Biochemist: The target is an HTH LytTR-type domain-containing protein from Lactobacillus.

Target sequence: MLVNQKIDPQAVDLSVTVNTPKIDKSSTTLQDNLSYFVNDQNLIGYQNGRQKVIALYDVISIHTQDKKVICETNQGNYRLKKRLYEIKSILPQRVFIQVSSSEIVNFSCIQEFALTRNGIYQIIFKNGHTTYSSRRYMQKIKKEFLS

Starting minibinder: HLTIPEMKEEVERFIERAKRRGRPLQDILFEAFFMLRDFTDENPDISFRISPDDDTGEIFVELRRFGQ

Folding the sequences together gives this model.
């Protein structure tokens, strides 16, 4: 894949254009990832009674804990006031993958998938935390990623 | 009837072809994951690990028998 920079004196703002011979899963994934990086989408989180704007590139995972929605980042955990379903609907779907009914993960934070002896799938994050997915939930992911 | 080294080689060849075709790392990872799953379904004593590296575009694959 070629990556080029073009100087355009007529440009109003910095922009990214994806040139593709056809629109498919590959080109859509690239555009979603680029939109994530260039539009700087944010979540609103709460910690210690304070509100914080959370950049999506800082997010490791979003999961339910004790009926609350928790956003994990390298700088700490924050409560989100939206339901997990609502958060999934606003996230770039190729960057954030729902791995169970209770957890959405940043794909780039995944270090490893492993099959355990019990037939469940362990997901290890780069920060050493782990979570799990099931055969049934991985099948849902397969349907989403394969056309 | 594939052995562990043969299955690992088959998955690695798939990964390399898919990378040359410019397929997204996520798509390559999940297709390789499902190849490994299908193999371990036929071989219940075998486990696997698959690890993406977003920085290099590499995908590491390991298969081994449980207890080894």
């Amino acid at each position: 894949m070629l990556v080029n920079q073009k100087i355009d004196p007529q440009a109003v703002d910095l922009s990214v254009t994806v040139n593709t011979p056809k629109i498919d899963k590959s080109s859509t994934t690239l555009q979603d990832n680029l939109s994530y990086f260039v539009n700087d989408q944010n979540l609103i989180g709460y910690q210690n009674g304070r509100q914080k704007v959370i950049a999506l590139y800082d997010v490791i995972s979003i999961h339910t804990q004790d009926k609350k929605v928790i956003c994990e980042t390298n700088q700490g955990n924050y409560r989100l006031k939206k339901r997990l379903y609502e958060i999934k609907s606003i996230l770039p779907q190729r960057v954030f993958i729902q791995v169970s009914s209770s957890e959405i993960v940043n794909f780039s934070c995944i270090q490893e998938f492993a099959l355990t002896r019990n037939g469940i799938y362990q997901i290890i994050f780069k920060n050493g935390h782990t979570t799990y997915s099931s055969r049934r939930y991985m099948q849902k992911i397969k349907k989403e990623f394969l056309s | 009837h594939l052995t562990i080294p043969e299955m690992k080689e088959e998955v690695e060849r798939f990964i390399e072809r898919a990378k040359r075709r410019g397929r997204p790392l996520q798509d390559i990872l999940f297709e390789a994951f499902f190849m490994l799953r299908d193999f371990t379904d036929e071989n219940p004593d075998i486990s696997f690990r698959i690890s993406p590296d977003d920085d290099t575009g590499e995908i590491f694959v390991e298969l081994r028998r449980f207890g080894q």

All structures and outcomes here come from predictions, not from measured affinities.

The first mutant is S51T. The binder's S51, on strand 1, hydrogen-bonds to the target's E112 and rests against it. What happens?

Structural biologist: The modelled interaction gets weaker. T51 keeps the hydrogen bond but loses the packing, so its branched side chain may sit less comfortably here.

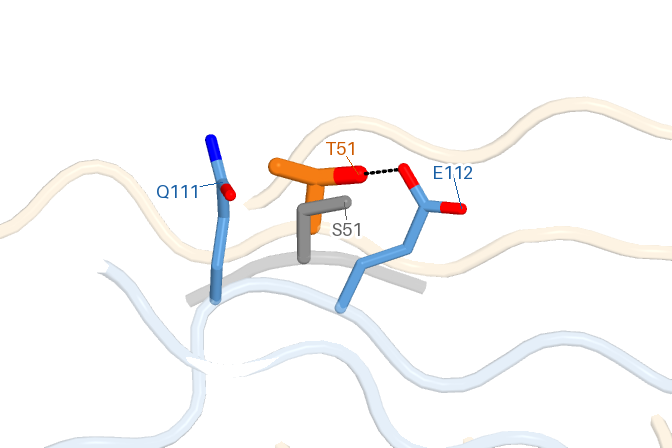
S51T beside the target's Q111 and E112, with the old side chain gray, the new one orange and target residues blue. Each close-up shows one of several predicted models, with close polar atoms joined by dashes; the description keeps to bonds found in a majority of the models.

Biochemist: What about L29N with R49E? The binder's L29, on helix 2, touches the target's F107 and F113, while R49 on strand 1 lies against A114 and forms a salt bridge with E112.

Structural biologist: The modelled interaction gets much weaker, and no reliable pose emerges. A polar group among aromatic rings and an acid facing an acid could each be responsible.

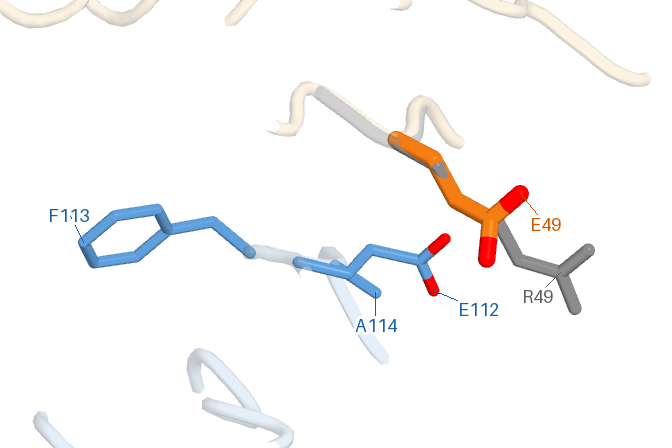
R49E laid onto the parent's pose, near the target's E112, F113 and A114.

Biochemist: Next are Q26N and E31Q, on helix 2. Q26 hydrogen-bonds to the target's R94 backbone and touches F107 and F145; E31 leans on the target's L146.

Structural biologist: Together they weaken the modelled interaction. Q31 still meets L146, but N26 retains only F107. Asparagine may be too short, though neither substitution is tested alone.

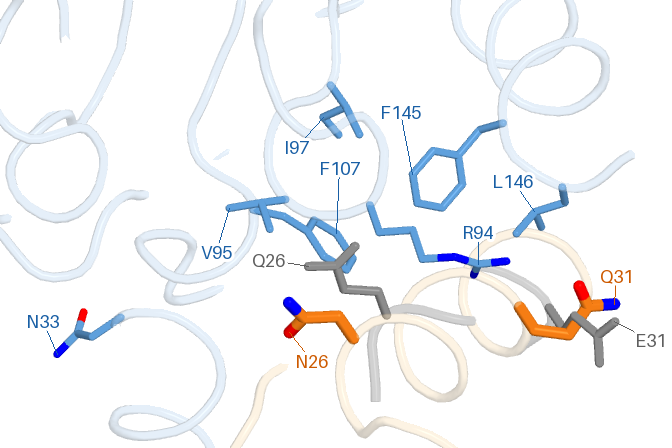
Q26N and E31Q, with target residues including R94, F107, F145 and L146.

Biochemist: And L29F with F66W? L29 sits against the target's F107 and F113, and F66, in a binder loop, against its T116 and R117.

Structural biologist: The modelled interaction gets stronger, and this mutant becomes the parent. F29 keeps both aromatic partners, W66 adds the target's L115, and the binder's P52 now reaches F107. Larger rings probably cover more nonpolar surface, but the credit belongs to the pair.

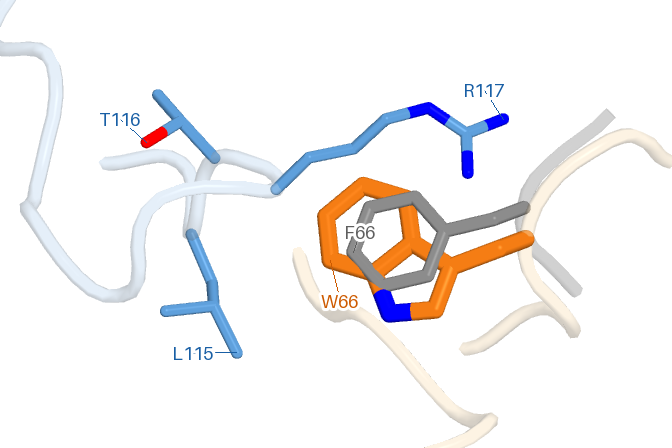
F66W beside the target's L115, T116 and R117.

Biochemist: Now Q26R with D41S. In this parent, Q26 touches the target's F107 and F145, and D41 on helix 2 forms a salt bridge with its R135.

Structural biologist: The modelled interaction weakens sharply. R26 keeps both rings and hydrogen-bonds to the target's R94 backbone, but S41 finds no lasting partner. Losing the salt bridge may hurt, as may putting one arginine beside another.

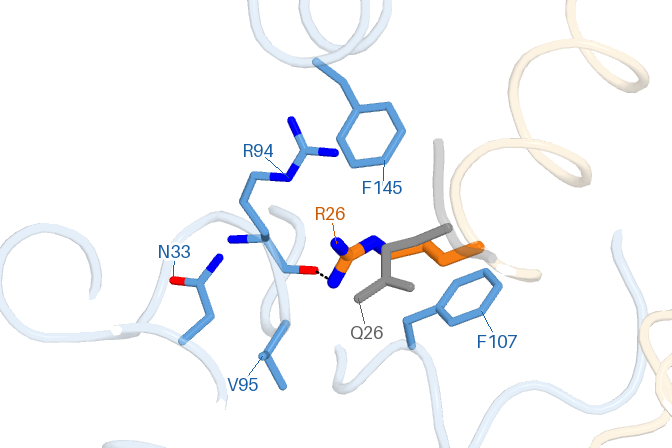
Q26R, with target residues including R94, F107 and F145.

Biochemist: What does I50F do? The binder's I50 pairs with the target's F113 through a backbone hydrogen bond.

Structural biologist: It makes the modelled interaction much weaker. The backbone bond survives, but the binder's S51 loses its hydrogen bond to E112, and W66 leaves the target's L115. The ring may be too bulky where the strands meet.

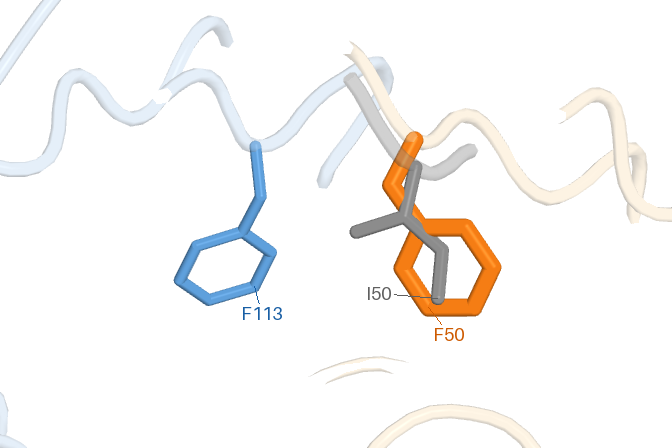
I50F beside the target's F113.

Biochemist: And F34W? This helix 2 ring lies against the target's M138, K142 and L146.

Structural biologist: The modelled interaction gets weaker. W34 keeps K142 but trades M138 and L146 for I141, which the binder's F30 stops touching. The larger ring seems to displace existing packing.

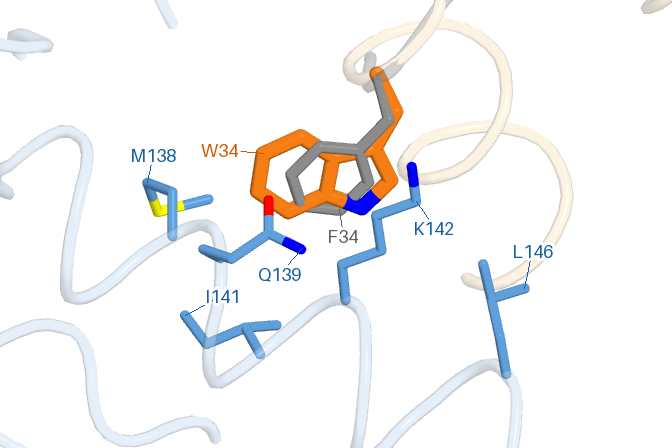
F34W among the target's M138, Q139, I141, K142 and L146.

Biochemist: How about F30M? F30, also on helix 2, nestles among the target's I97, F107, F113, M138, I141 and F145.

Structural biologist: That gives a far weaker modelled interaction. M30 retains only I97, F113 and F145. In this parent, a slim, flexible chain apparently fills the hydrophobic pocket less well than a ring.

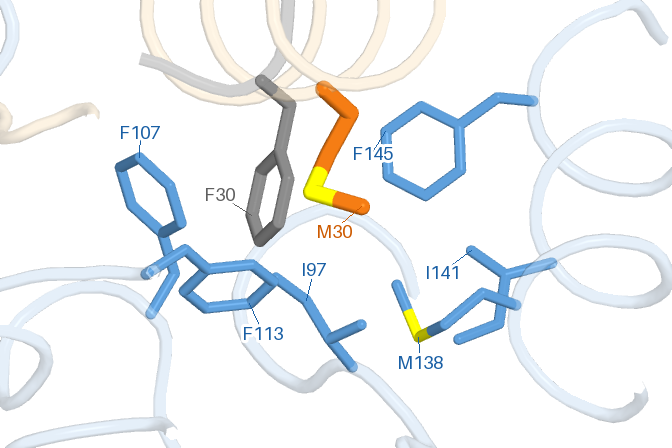
F30M among the target's I97, F107, F113, M138, I141 and F145.

Biochemist: E31K reverses the charge of the residue resting on the target's L146. What follows?

Structural biologist: The modelled interaction gets stronger, so K31 joins F29 and W66 in the parent. Lysine touches L146 just as glutamate does, and the contacts don't explain the gain.

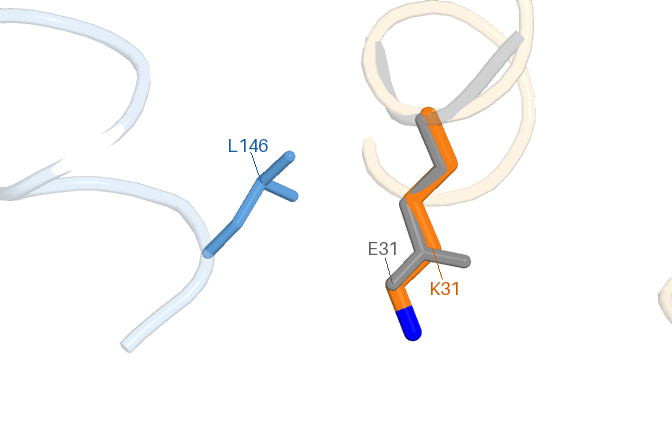
E31K beside the target's L146.

Biochemist: What does F30M do with K31 present? Here F30 touches the target's I97, F107, F113, M138 and F145.

Structural biologist: Again the modelled interaction gets much weaker. M30 holds only I97 and F145. The binder's K31 and F34 pick up F145 too, but that seemingly cannot replace the ring's packing.

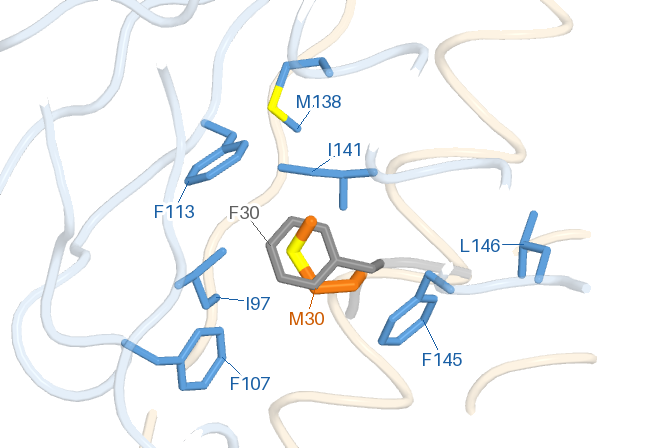
F30M, with target residues including I97, F107, F113 and F145.

Biochemist: Next, R49Q with I50M. R49 has its salt bridge to the target's E112 and touches A114; I50 has its backbone bond to the target's F113.

Structural biologist: The result is a weaker modelled interaction. Q49 keeps the packing and M50 the backbone bond, but the salt bridge goes, as does the hydrogen bond from the binder's S51 to E112. Poorer anchoring at E112 is a plausible cause, though methionine may contribute.

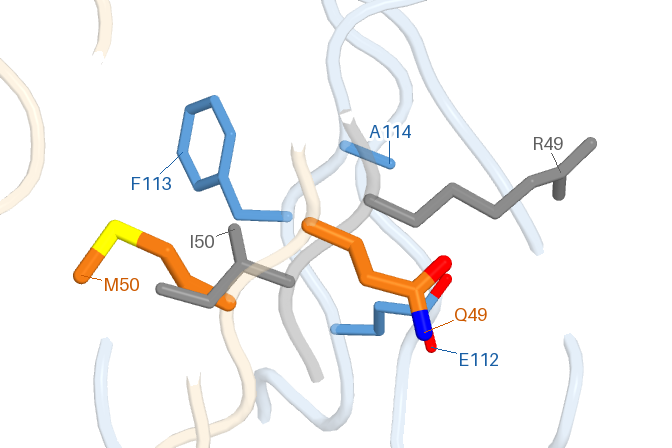
R49Q and I50M along the target's E112, F113 and A114.

Biochemist: And F29Y with F48G? F29 touches the target's F107 and F113. F48, on strand 1, makes a backbone hydrogen bond with the target's L115 and lies against L115 and Y121.

Structural biologist: The modelled interaction weakens greatly, leaving no trustworthy pose. Glycine removes a ring and may loosen the strand, while tyrosine may bury a hydroxyl. Their effects can't be separated.

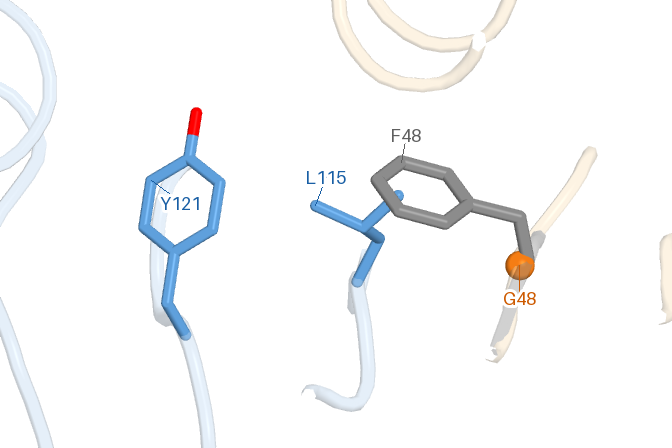
F48G beside the target's L115 and Y121.

Biochemist: What about F33A with R49L? F33 on helix 2 contacts the target's F113, Y121 and M138, and R49 pairs with its E112.

Structural biologist: The modelled interaction gets weaker, and the binder shifts. A33 reaches only F113, while L49 touches E112 and A114 without a salt bridge. The binder's Q26 finds new backbone partners in the target's F107 and I110, apparently too little to offset those losses.

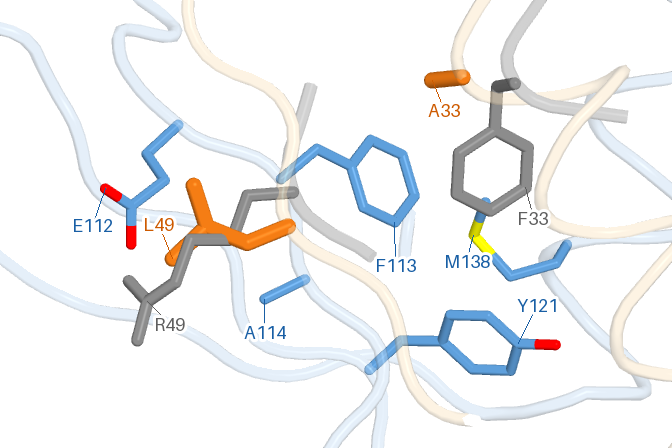
R49L and F33A near the target's E112, F113, A114, Y121 and M138.

Biochemist: Now F34R with W66E. F34 lies on the target's M138, K142 and L146, and W66 on its L115, T116 and R117.

Structural biologist: These leave the modelled interaction far weaker. E66 gains a salt bridge to R117 but loses the other partners, and R34 makes no stable contact. Replacing a nonpolar ring with a positive charge near K142 is a likely cost, though not an isolated one.

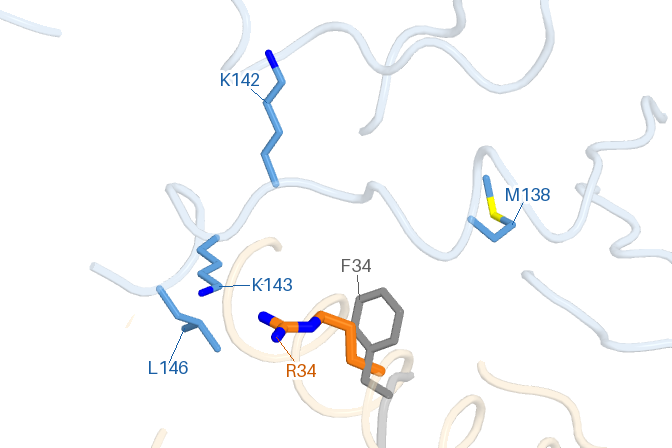
F34R near the target's M138, K142, K143 and L146.

Biochemist: And R37F with P52V? R37, on helix 2, touches the target's Y121 and hydrogen-bonds to Q139, close to the positive R135 and K142. P52, on strand 1, touches the target's F107.

Structural biologist: The modelled interaction gets stronger, and both substitutions enter the parent. F37 spreads over Y121, R135, M138, Q139 and K142, presumably relieving repulsion. V52 makes a backbone hydrogen bond with the target's Q111, likely helped by the amide hydrogen that proline lacks. The binder's Q26 also leaves the target's R94 for the backbone of F107 and I110. Either substitution could drive the gain.

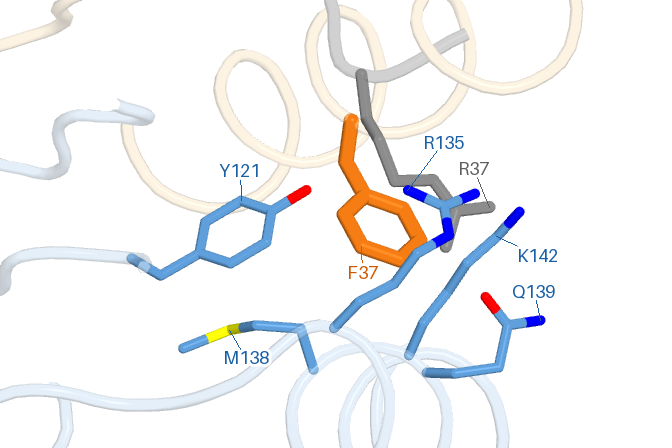
R37F among the target's Y121, R135, M138, Q139 and K142.

Biochemist: What does F30W do? F30 now contacts the target's I97, F107, F113, I141 and F145.

Structural biologist: It weakens the modelled interaction. W30 keeps the same partners, but the binder's Q26 loses its backbone bonds to F107 and I110. The larger ring may nudge the helix out of place.

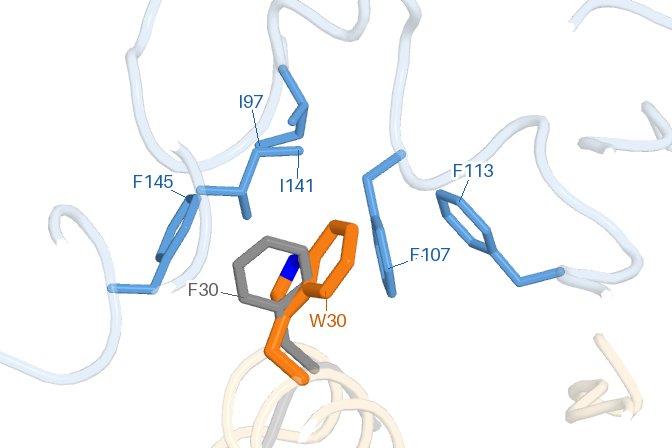
F30W among the target's I97, F107, F113, I141 and F145, with the parent laid onto the new pose.

Biochemist: And Q26M with F30M? Q26 hydrogen-bonds to the target's K126 and the backbone of F107 and I110, and touches S108. F30 occupies the hydrophobic pocket.

Structural biologist: The modelled interaction is about the same, and the parent stays. M26 trades hydrogen bonds for packing against F107, S108 and K126, while M30 touches the target's F107, F113 and F145. So the cost of F30M seems to depend on context: M26 or the changed parent may compensate.

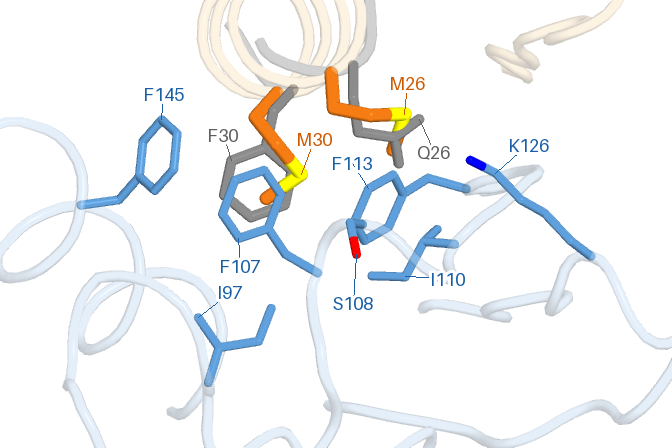
F30M and Q26M, with target residues including F107, S108, F113, K126 and F145.

Biochemist: How about D38E with W66D? D38 on helix 2 forms a salt bridge with the target's K142, and W66 now touches only its R117.

Structural biologist: The modelled interaction barely changes, so neither is kept. E38 preserves the salt bridge and D66 still meets R117. In this parent, the tryptophan may have little packing to lose.

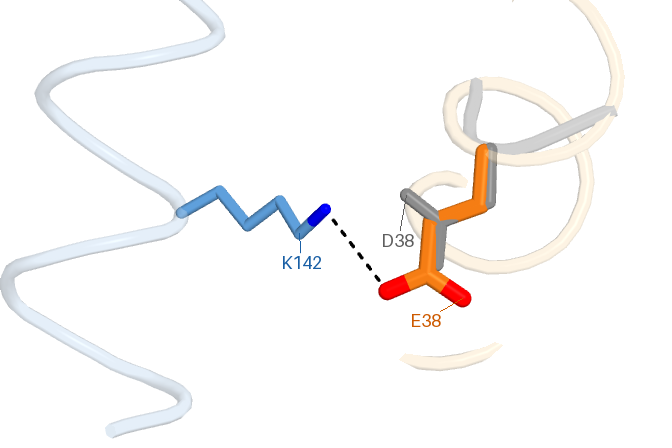
D38E beside the target's K142.

Biochemist: What about Q26Y with I50W? Q26 hydrogen-bonds to the target's F107, I110 and K126. I50 packs against the target's F113 as well as bonding to its backbone.

Structural biologist: The modelled interaction gets much weaker. Y26 touches the target's R94 and F107 without those hydrogen bonds, and W50 keeps only the backbone bond. The binder's F29 also leaves the target's I110, Q111 and E112. Crowding at position 50 would fit the I50F result, though tyrosine may share the blame.

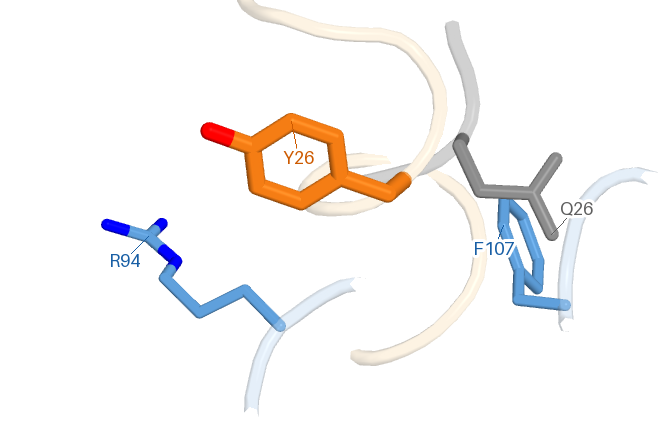
Q26Y near the target's R94 and F107, with the parent laid onto the new pose.

Biochemist: Which design comes out best overall?

Structural biologist: The parent carrying L29F, E31K, R37F, P52V and F66W. Its modelled interaction is much stronger than the starting design's, and its interface is confidently predicted.

Final minibinder: HLTIPEMKEEVERFIERAKRRGRPLQDIFFKAFFMLFDFTDENPDISFRISVDDDTGEIFVELRRWGQ

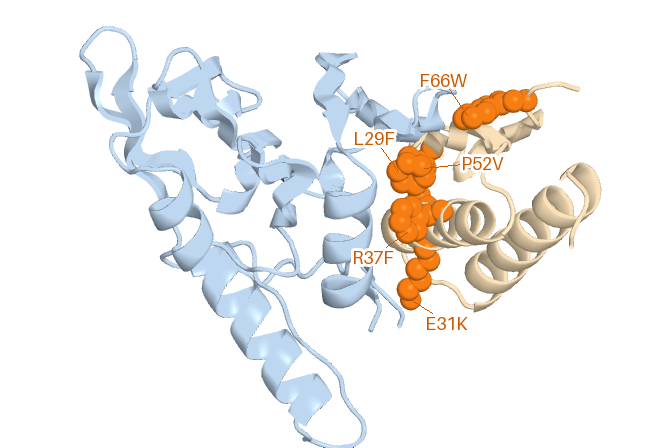
The final complex, with the target pale blue, the binder pale orange and side chains that differ from the start as orange spheres.

Biochemist: So what does this target want from a binder?

Structural biologist: The predictions favor a helix with phenylalanines at binder positions 29, 30, 33, 34 and 37, covering the target's hydrophobic surface around F107, F113, Y121, M138 and F145. Beside it, the binder's F48, I50 and V52 pair through their backbones with the target's L115, F113 and Q111. Several of these preferences rest on paired substitutions.

Around that core, they favor complementary charges: the binder's R49 facing the target's E112, and acids at 38 and 41 facing its K142 and R135. Lysine is preferred to glutamate at binder position 31, and serine to threonine at 51. Glutamine suits 26, while 66 looks tolerant in the final design.

The predictions argue against tryptophan at 30 or 34, bulky rings at 50, and stripping or charging the aromatic core. Methionine at 30 is risky, holding level only alongside M26 in the final parent.